# Substitutions in a minibinder against a Nocardia NTF2 family protein

The target is a nuclear transport factor 2 (NTF2) family protein from Nocardia, possibly a single domain of it. The binding site lies mostly on β-strands and mixes aromatic and aliphatic side chains with charged ones.

Target sequence: MTIDDIVYVWICARLDADGGPVVDLFQSDPWEGDDGDGIVGRTIESWWESLSFDGITPAEPGALVDITAVDDLLRVCGYQRLNDWITRTGRSGQTVHSADGQIRIEDIR

Starting design, a 79-residue minibinder: PIKRERYRRDDFSIIYAFVKEFVKALLGMPPSPEVAIELRAMLKSLDELEKENPNNTPFQARVDELEFQIEDKLELINQ

Co-folded model of the target and the binder:
Amino acid sequence: MTIDDIVYVWICARLDADGGPVVDLFQSDPWEGDDGDGIVGRTIESWWESLSFDGITPAEPGALVDITAVDDLLRVCGYQRLNDWITRTGRSGQTVHSADGQIRIEDIR
Amino acid sequence: PIKRERYRRDDFSIIYAFVKEFVKALLGMPPSPEVAIELRAMLKSLDELEKENPNNTPFQARVDELEFQIEDKLELINQ
Repeated sequence: MTIDDIVYVWICARLDADGGPVVDLFQSDPWEGDDGDGIVGRTIESWWESLSFDGITPAEPGALVDITAVDDLLRVCGYQRLNDWITRTGRSGQTVHSADGQIRIEDIR
Repeated sequence: PIKRERYRRDDFSIIYAFVKEFVKALLGMPPSPEVAIELRAMLKSLDELEKENPNNTPFQARVDELEFQIEDKLELINQ
């Protein structure tokens, strides 16, 4: 019997994508570090879902939208971000914001 | 409005699956110039896969994550 079944996800937000912001979620299997350091690693499994949203205007053409808008999107869809965004630049020059997240199975719609 | 896409397409590229497994093996090896050569070859392969899939954002995101792992390992080798 499993209490509070949780699906873990790896969140990948690309706010500078052509066509507007896209958030890709992959099912993941995270592990925690010692001393209560929280999640220190994960395996990234299959694609879980992708979220996109219209109507957010960047501060300038081609500029990134505020990452806090992604937190609102995730919360509306039932996801909880578990750690700080890590920002990296992909080889094509796009900015990728990543974090661990979760959703309770009862909240999946 | 929010748009949601689920079960769009799993990672069914045979070439990607092979590259992913080879990279996993290389990431588990001790740092060495030979490992770096192979990892850089895998980066080129992944770049080609992205070019062949320009509108597949979930695939591109998955490729980016693998490339980040490769780049992290290459930084260790360069230390």

The binder initially meets the target through its N-terminal loop, helix 2 and helix 3. All structures here are models, and every outcome is a prediction computed from the modelled interface, with nothing measured. Each step alters the running best and is compared with it.

## Step 1: aspartate 72 to asparagine

Binder Asp72, in helix 3, forms a salt bridge with target Arg88. Changing it to asparagine is predicted to be harmful, and the variant has no reliable pose. Losing the charge opposite an arginine is a possible cause. The starting design stays the running best.

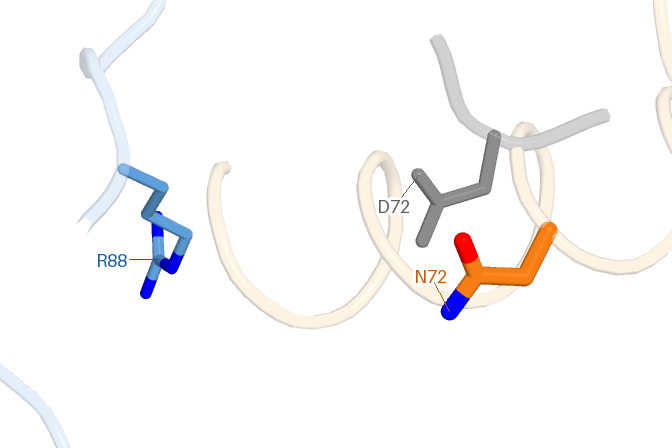
Aspartate 72 to asparagine beside target Arg88, with the old side chain in gray, the new one in orange and target residues in blue. Only one of the repeated predictions is pictured each time, with dashes for its possible hydrogen bonds; only those that persist from model to model count as bonds in the text.

## Step 2: arginine 8 to tyrosine, phenylalanine 68 to asparagine

Tyrosine replaces the binder's loop residue Arg8, which rests on target Trp47. Asparagine replaces Phe68 in helix 3, which lies against target Arg88, Thr89, Gly90 and Val96 and makes a backbone hydrogen bond to Arg88. Predicted affinity falls, and the binder cannot be placed with confidence. The missing phenyl ring may be responsible, but this pair cannot separate the effects. Neither is kept.

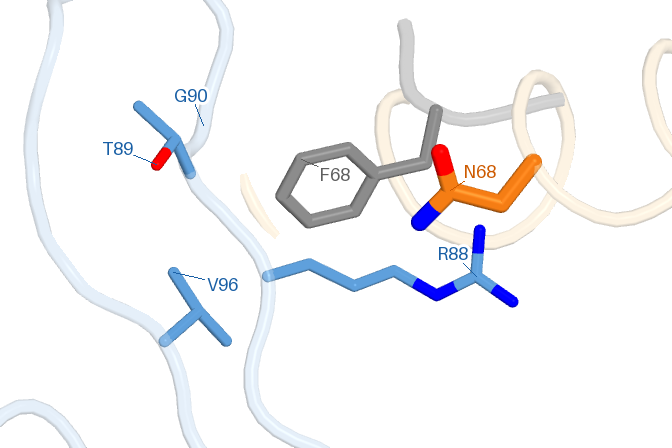
Phenylalanine 68 to asparagine, with target Arg88, Thr89, Gly90 and Val96.

## Step 3: arginine 6 to proline, arginine 8 to tyrosine

Binder Arg6, which becomes proline, forms a salt bridge with target Glu49 and a hydrogen bond to the backbone of target Arg109. Binder Arg8, against target Trp47, again becomes tyrosine. The modelled interface deteriorates, leaving no dependable pose. Proline cannot supply arginine's polar contacts and restricts the loop, though the tyrosine could also contribute. Both are dropped.

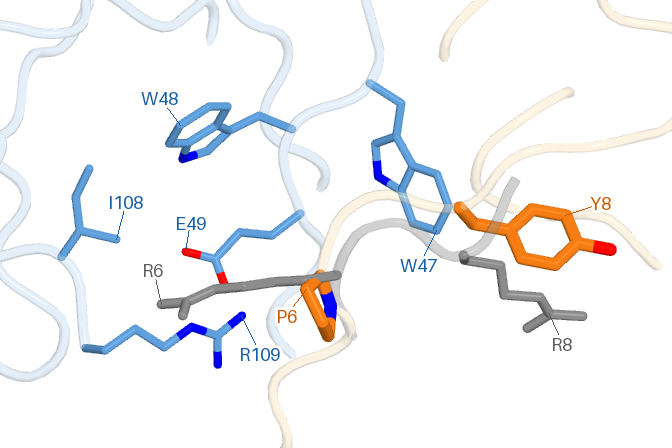
Arginine 6 to proline and arginine 8 to tyrosine, near target Trp47, Glu49 and Arg109.

## Step 4: phenylalanine 68 to glutamate

Glutamate takes the place of binder Phe68 on the target patch running from Arg88 to Gly90 and including Val96. The result is a large predicted loss, with no trustworthy pose. Despite the nearby target arginine, this patch appears to favor a broad nonpolar side chain over a carboxylate. Phe68 stays.

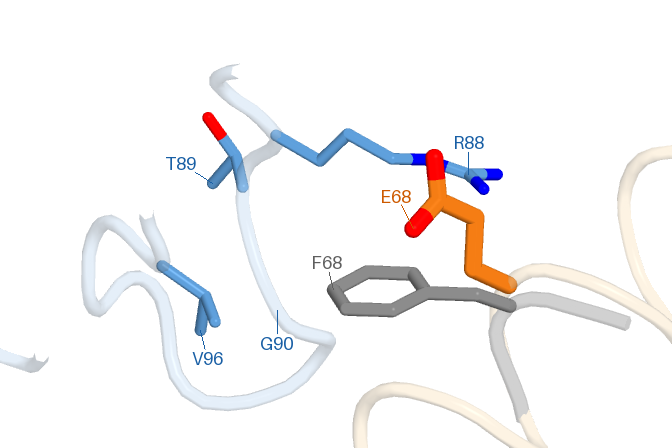
Phenylalanine 68 to glutamate, laid onto the earlier pose, with target Arg88, Thr89, Gly90 and Val96.

## Step 5: arginine 9 to glycine

The binder's Arg9, a loop residue without a steady target contact, becomes glycine. This is predicted to be harmless but brings no clear gain, so it is not carried forward. Gly9 only grazes target Trp47. The salt bridge from binder Asp72 to target Arg88 disappears at no apparent cost, so its loss alone may not explain step 1.

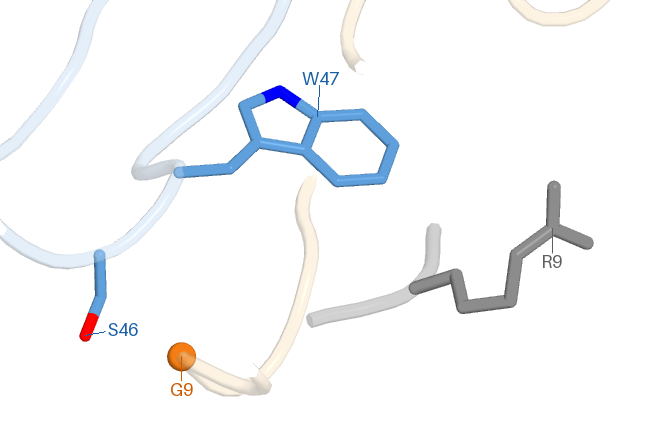
Arginine 9 to glycine near target Ser46 and Trp47, with the old binder laid onto the new pose.

## Step 6: glutamine 60 to aspartate, phenylalanine 68 to serine

In helix 3, aspartate replaces Gln60, which brushes target Arg14, and serine replaces Phe68 over target Gly90 and Val96. The pair is predicted to impair binding, and the pose becomes uncertain. Another polar residue at 68 fits the idea that the ring's packing matters, although Asp60 may share the blame. The running best is unchanged.

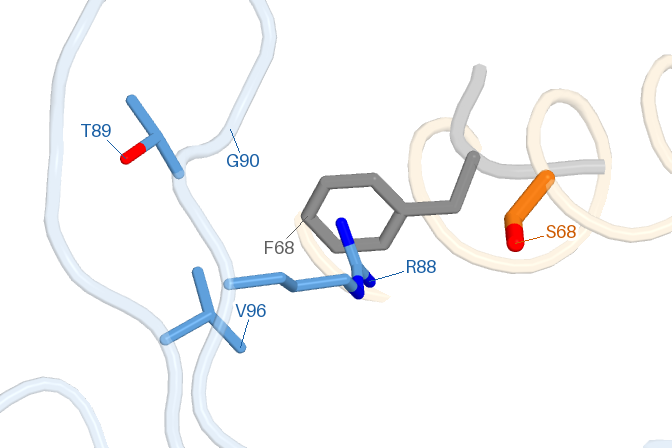
Phenylalanine 68 to serine, with target Arg88, Thr89, Gly90 and Val96.

## Step 7: lysine 3 to glutamate

Binder Lys3 pairs its backbone with that of target Ser52 and forms a salt bridge with target Asp54. With glutamate here, predicted affinity falls sharply and no convincing pose remains. The reversed charge probably turns attraction to Asp54 into repulsion. Lys3 is retained.

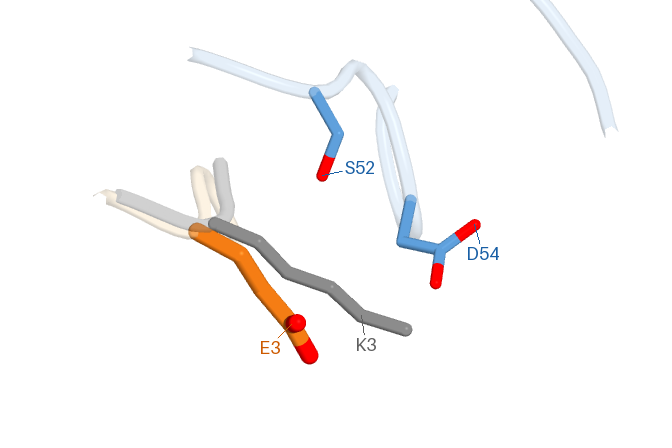
Lysine 3 to glutamate beside target Ser52 and Asp54.

## Step 8: lysine 3 to methionine, threonine 57 to lysine

Methionine replaces binder Lys3, the partner of target Ser52 and Asp54. Lysine replaces Thr57 in helix 3, which makes a backbone hydrogen bond to target Arg14. The modelled interface deteriorates badly, and the binder's placement is unreliable. Either substitution could be at fault, since one removes a salt bridge and the other brings positive charge near an arginine. Both are discarded.

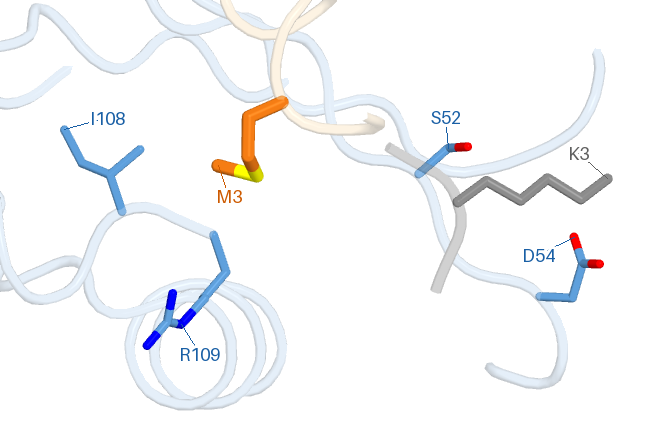
Lysine 3 to methionine, laid onto the earlier pose, with target Ser52, Asp54, Ile108 and Arg109.

## Step 9: glutamate 50 to aspartate

Glu50, in the binder's helix 2, only just reaches target Ser92. Shortening it to aspartate leaves predicted affinity about level. Asp50 has no steady target contact, which suggests that the original one contributes little. The starting design remains the running best.

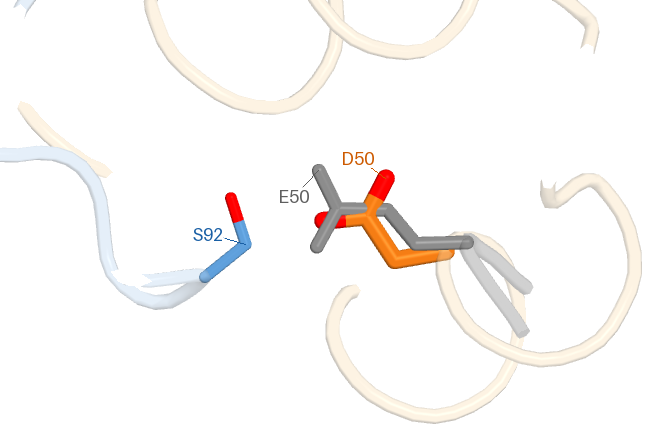
Glutamate 50 to aspartate near target Ser92.

## Step 10: isoleucine 2 to leucine, glutamate 67 to lysine

Binder Ile2, nestled against target Leu73, Val76 and Cys77, becomes leucine. Glu67 in helix 3, salt-bridged to target Arg91, becomes lysine. Together they are predicted to be very harmful, and no pose is credible. Lysine facing arginine is the more drastic chemical change, but neither substitution is tested alone. Neither is adopted.

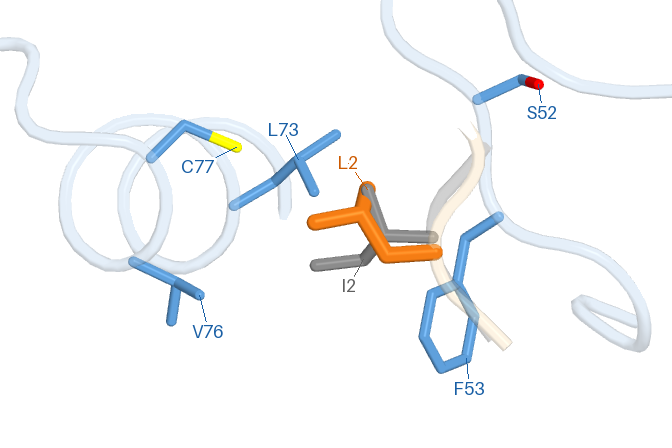
Isoleucine 2 to leucine, with target Leu73, Val76 and Cys77.

## Step 11: arginine 4 to asparagine, alanine 61 to serine

Asparagine replaces the binder's loop residue Arg4, which forms a salt bridge with target Glu49 and leans on target Leu51 and Cys77. Serine replaces Ala61, in helix 3 against target Asp24 and Phe26. The modelled interface improves, and this variant becomes the running best.

The pose shifts: Asn4 has no steady contact, and binder Ile2 leaves its hydrophobic patch on the target. Ser61 keeps the alanine's packing and adds a hydrogen bond to target Asp24, while binder Gln60 gains one to target Arg14. A small hydroxyl plausibly suits this polar spot, but the gain belongs to the pair.

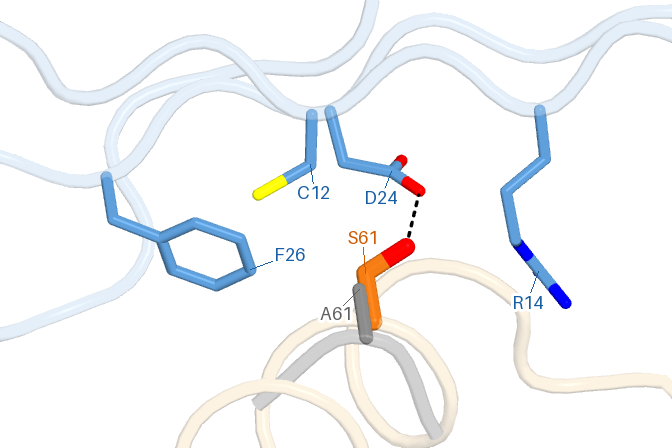
Alanine 61 to serine, with target Cys12, Arg14, Asp24 and Phe26.

## Step 12: aspartate 64 to glutamate

In the running best, Asp64 of helix 3 hydrogen-bonds to target Gln94. Lengthening it to glutamate is predicted to impair binding severely, and the pose is no longer well defined. The longer side chain may push its charge into a space poorly suited to it. The substitution is dropped.

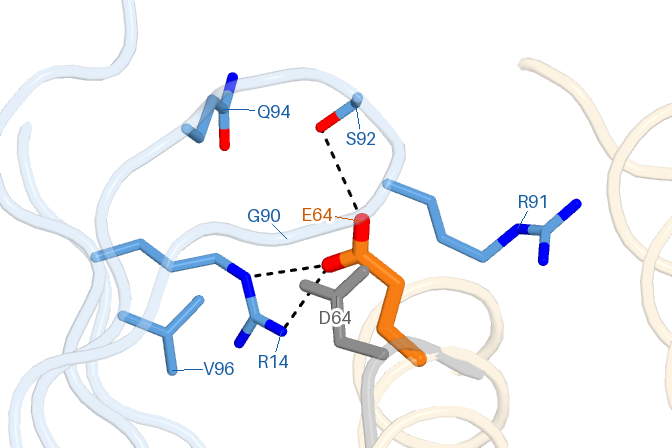
Aspartate 64 to glutamate, with target Arg14, Gly90, Gln94 and Val96.

## Step 13: phenylalanine 68 to asparagine

Binder Phe68 still covers target Arg88, Thr89, Gly90 and Val96, and this time asparagine replaces it with no accompanying change. Predicted affinity falls steeply, without a reliable pose. This isolates the substitution and, with the glutamate result, points to a need for nonpolar bulk here. Phe68 is kept.

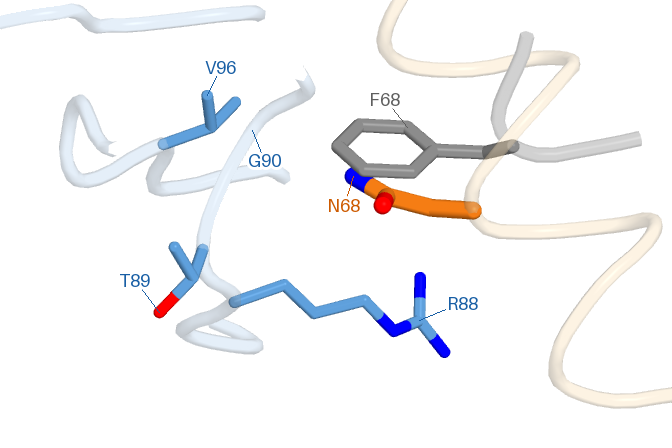
Phenylalanine 68 to asparagine over target Arg88, Thr89, Gly90 and Val96.

## Step 14: leucine 43 to valine

Valine replaces Leu43, which sits in the binder's helix 2 against target Arg91. This gives a predicted loss and is not kept. Val43 still touches Arg91, but the pose shifts. Binder Glu65 and Glu67 lose salt bridges to target Arg88 and Arg91 respectively, while binder Asp64 and Asp72 gain them to target Arg14 and Arg88. The shorter, β-branched valine may seat the helices less well, though these exchanges offer no clear explanation.

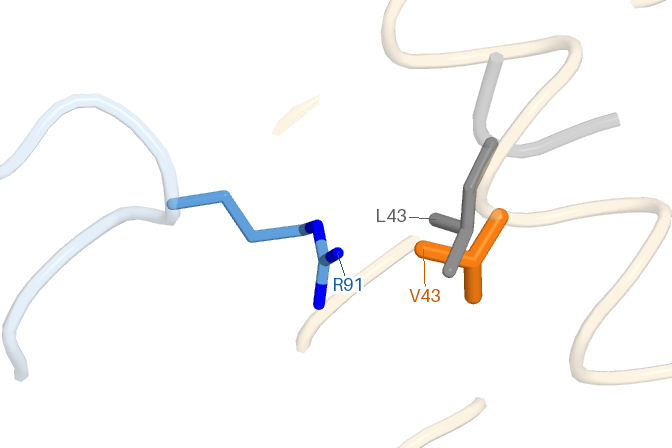
Leucine 43 to valine beside target Arg91.

## Step 15: threonine 57 to serine

Binder Thr57, now resting on target Val22, loses its methyl group to become serine. The substitution is predicted to be helpful and joins the running best. Ser57 hydrogen-bonds to target Arg14 and Asp24 and also engages Arg14 through its backbone. Binder Gln60 and Asp64 give up their hydrogen bonds to target Arg14 and Gln94. Without the methyl, the hydroxyl probably reaches the charged pair more easily.

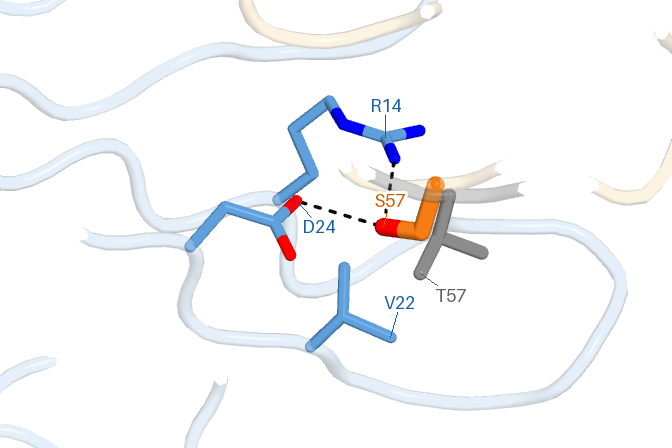
Threonine 57 to serine, with target Arg14, Val22 and Asp24.

## Step 16: arginine 8 to glutamine, serine 57 to threonine

Binder Arg8, on target Trp47, becomes glutamine, and Ser57, bonded to target Arg14 and Asp24, returns to threonine. A large predicted loss follows. Gln8 makes no steady contact, and Thr57 keeps only the backbone hydrogen bond to Arg14. Step 15 suggests that the threonine accounts for some of the loss, and leaving Trp47 may add to it. Both are rejected.

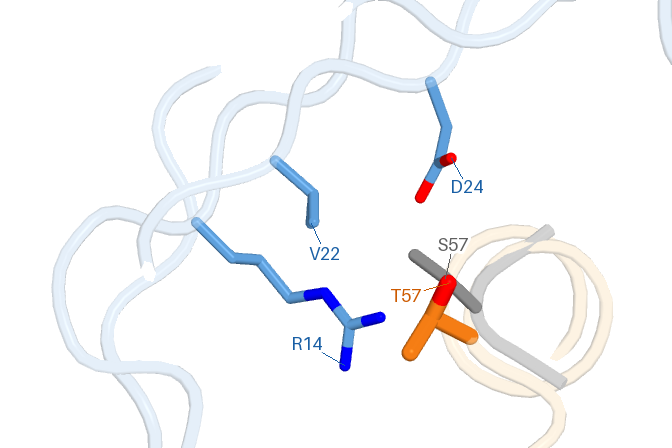
Serine 57 to threonine, with target Arg14, Val22 and Asp24.

## Step 17: aspartate 10 to glutamine

Glutamine replaces the binder's Asp10, a loop residue lying against target Ser46. The modelled interface deteriorates, so Asp10 stays. Gln10 has no steady target contact, although binder Asp72 regains its salt bridge to target Arg88. The short aspartate may help position the loop, but the contacts say little about why.

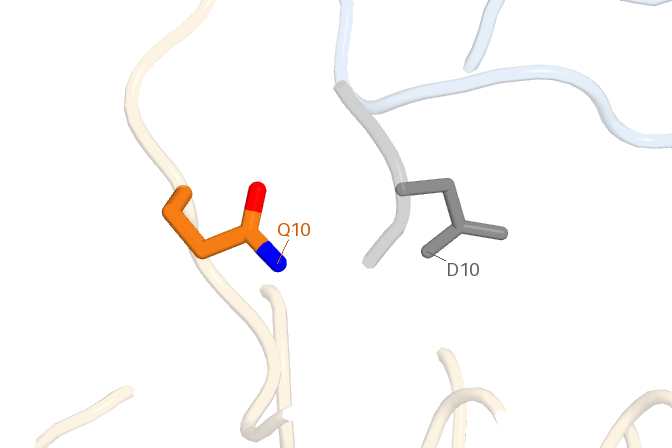
Aspartate 10 to glutamine, with the old binder laid onto the new pose and no target residue close enough to draw.

## Step 18: aspartate 64 to leucine

Binder Asp64 now makes only glancing contact with target Arg14, Gly90 and Val96. Replacing it with leucine is predicted to improve binding, giving a new running best. Leu64 packs against target Gln94 and Val96, and the pose shifts. Binder Glu50 gains a hydrogen bond to target Gln94 and binder Asp72 a salt bridge to target Arg88, while binder Glu65 and Glu67 lose their salt bridges. Given the glutamate result, extra size seems to help here when it is nonpolar.

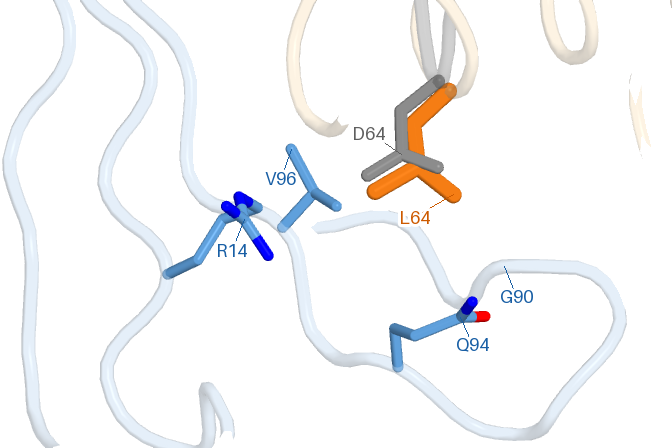
Aspartate 64 to leucine, with target Arg14, Gly90, Gln94 and Val96.

## Step 19: glutamate 50 to methionine

Methionine replaces binder Glu50, which now hydrogen-bonds to target Gln94. Predicted affinity rises, and the substitution is kept. Met50 only skims Gln94, so the contacts do not explain the gain. Removing a charge near the newly nonpolar position 64 is one possibility.

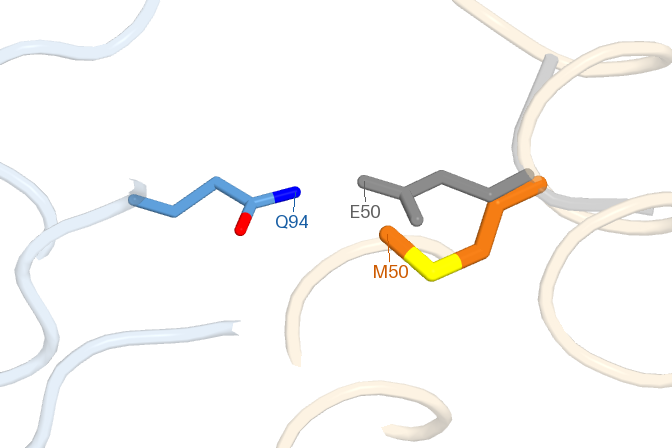
Glutamate 50 to methionine near target Gln94.

## The final design

The best design overall carries Asn4, Met50, Ser57, Ser61 and Leu64. Its modelled interface is confident, and its predicted binding is far better than that of the starting design.

Final sequence: PIKNERYRRDDFSIIYAFVKEFVKALLGMPPSPEVAIELRAMLKSLDELMKENPNNSPFQSRVLELEFQIEDKLELINQ

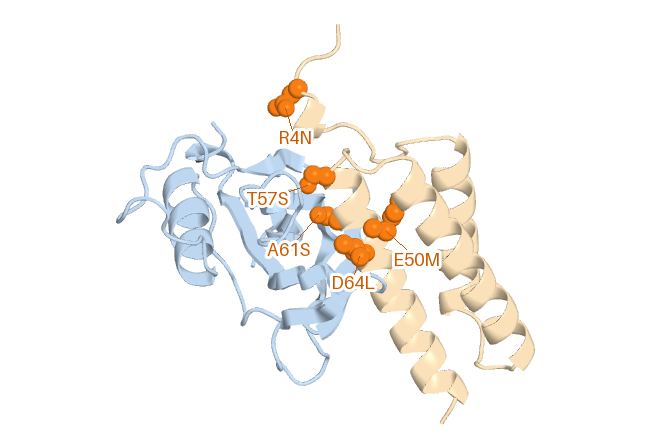
The final complex, with the target in pale blue, the binder in pale orange and side chains that differ from the start as orange spheres.

## What this target wants from a binder

The predictions favor a helix 3 with small hydroxyls at its start and nonpolar bulk further along. Binder Ser57 and Ser61 hydrogen-bond to target Arg14 and Asp24, though only Ser57 is tested alone. Binder Leu64 and Phe68 cover the target surface around Gly90, Gln94 and Val96.

Acidic binder residues meet the target's arginines, with Asp47 and Glu71 at Arg91 and Asp72 at Arg88. Binder Leu43 and Glu67 also rest on Arg91. Binder Pro58, Arg62 and Glu65 lie on target Trp47, Phe26 and Trp10 respectively, but are never varied. At position 50, methionine is favored over glutamate for unclear reasons.

The predictions argue against polar replacements for Phe68, glutamate at 64, threonine at 57, valine at 43, asparagine at 72 and glutamine at 10. In the loop, binder Tyr7 and Arg8 end up against target Trp48 and Ser46. Glutamate at 3 is strongly disfavored in the starting design, although Lys3 is not among the final contacts.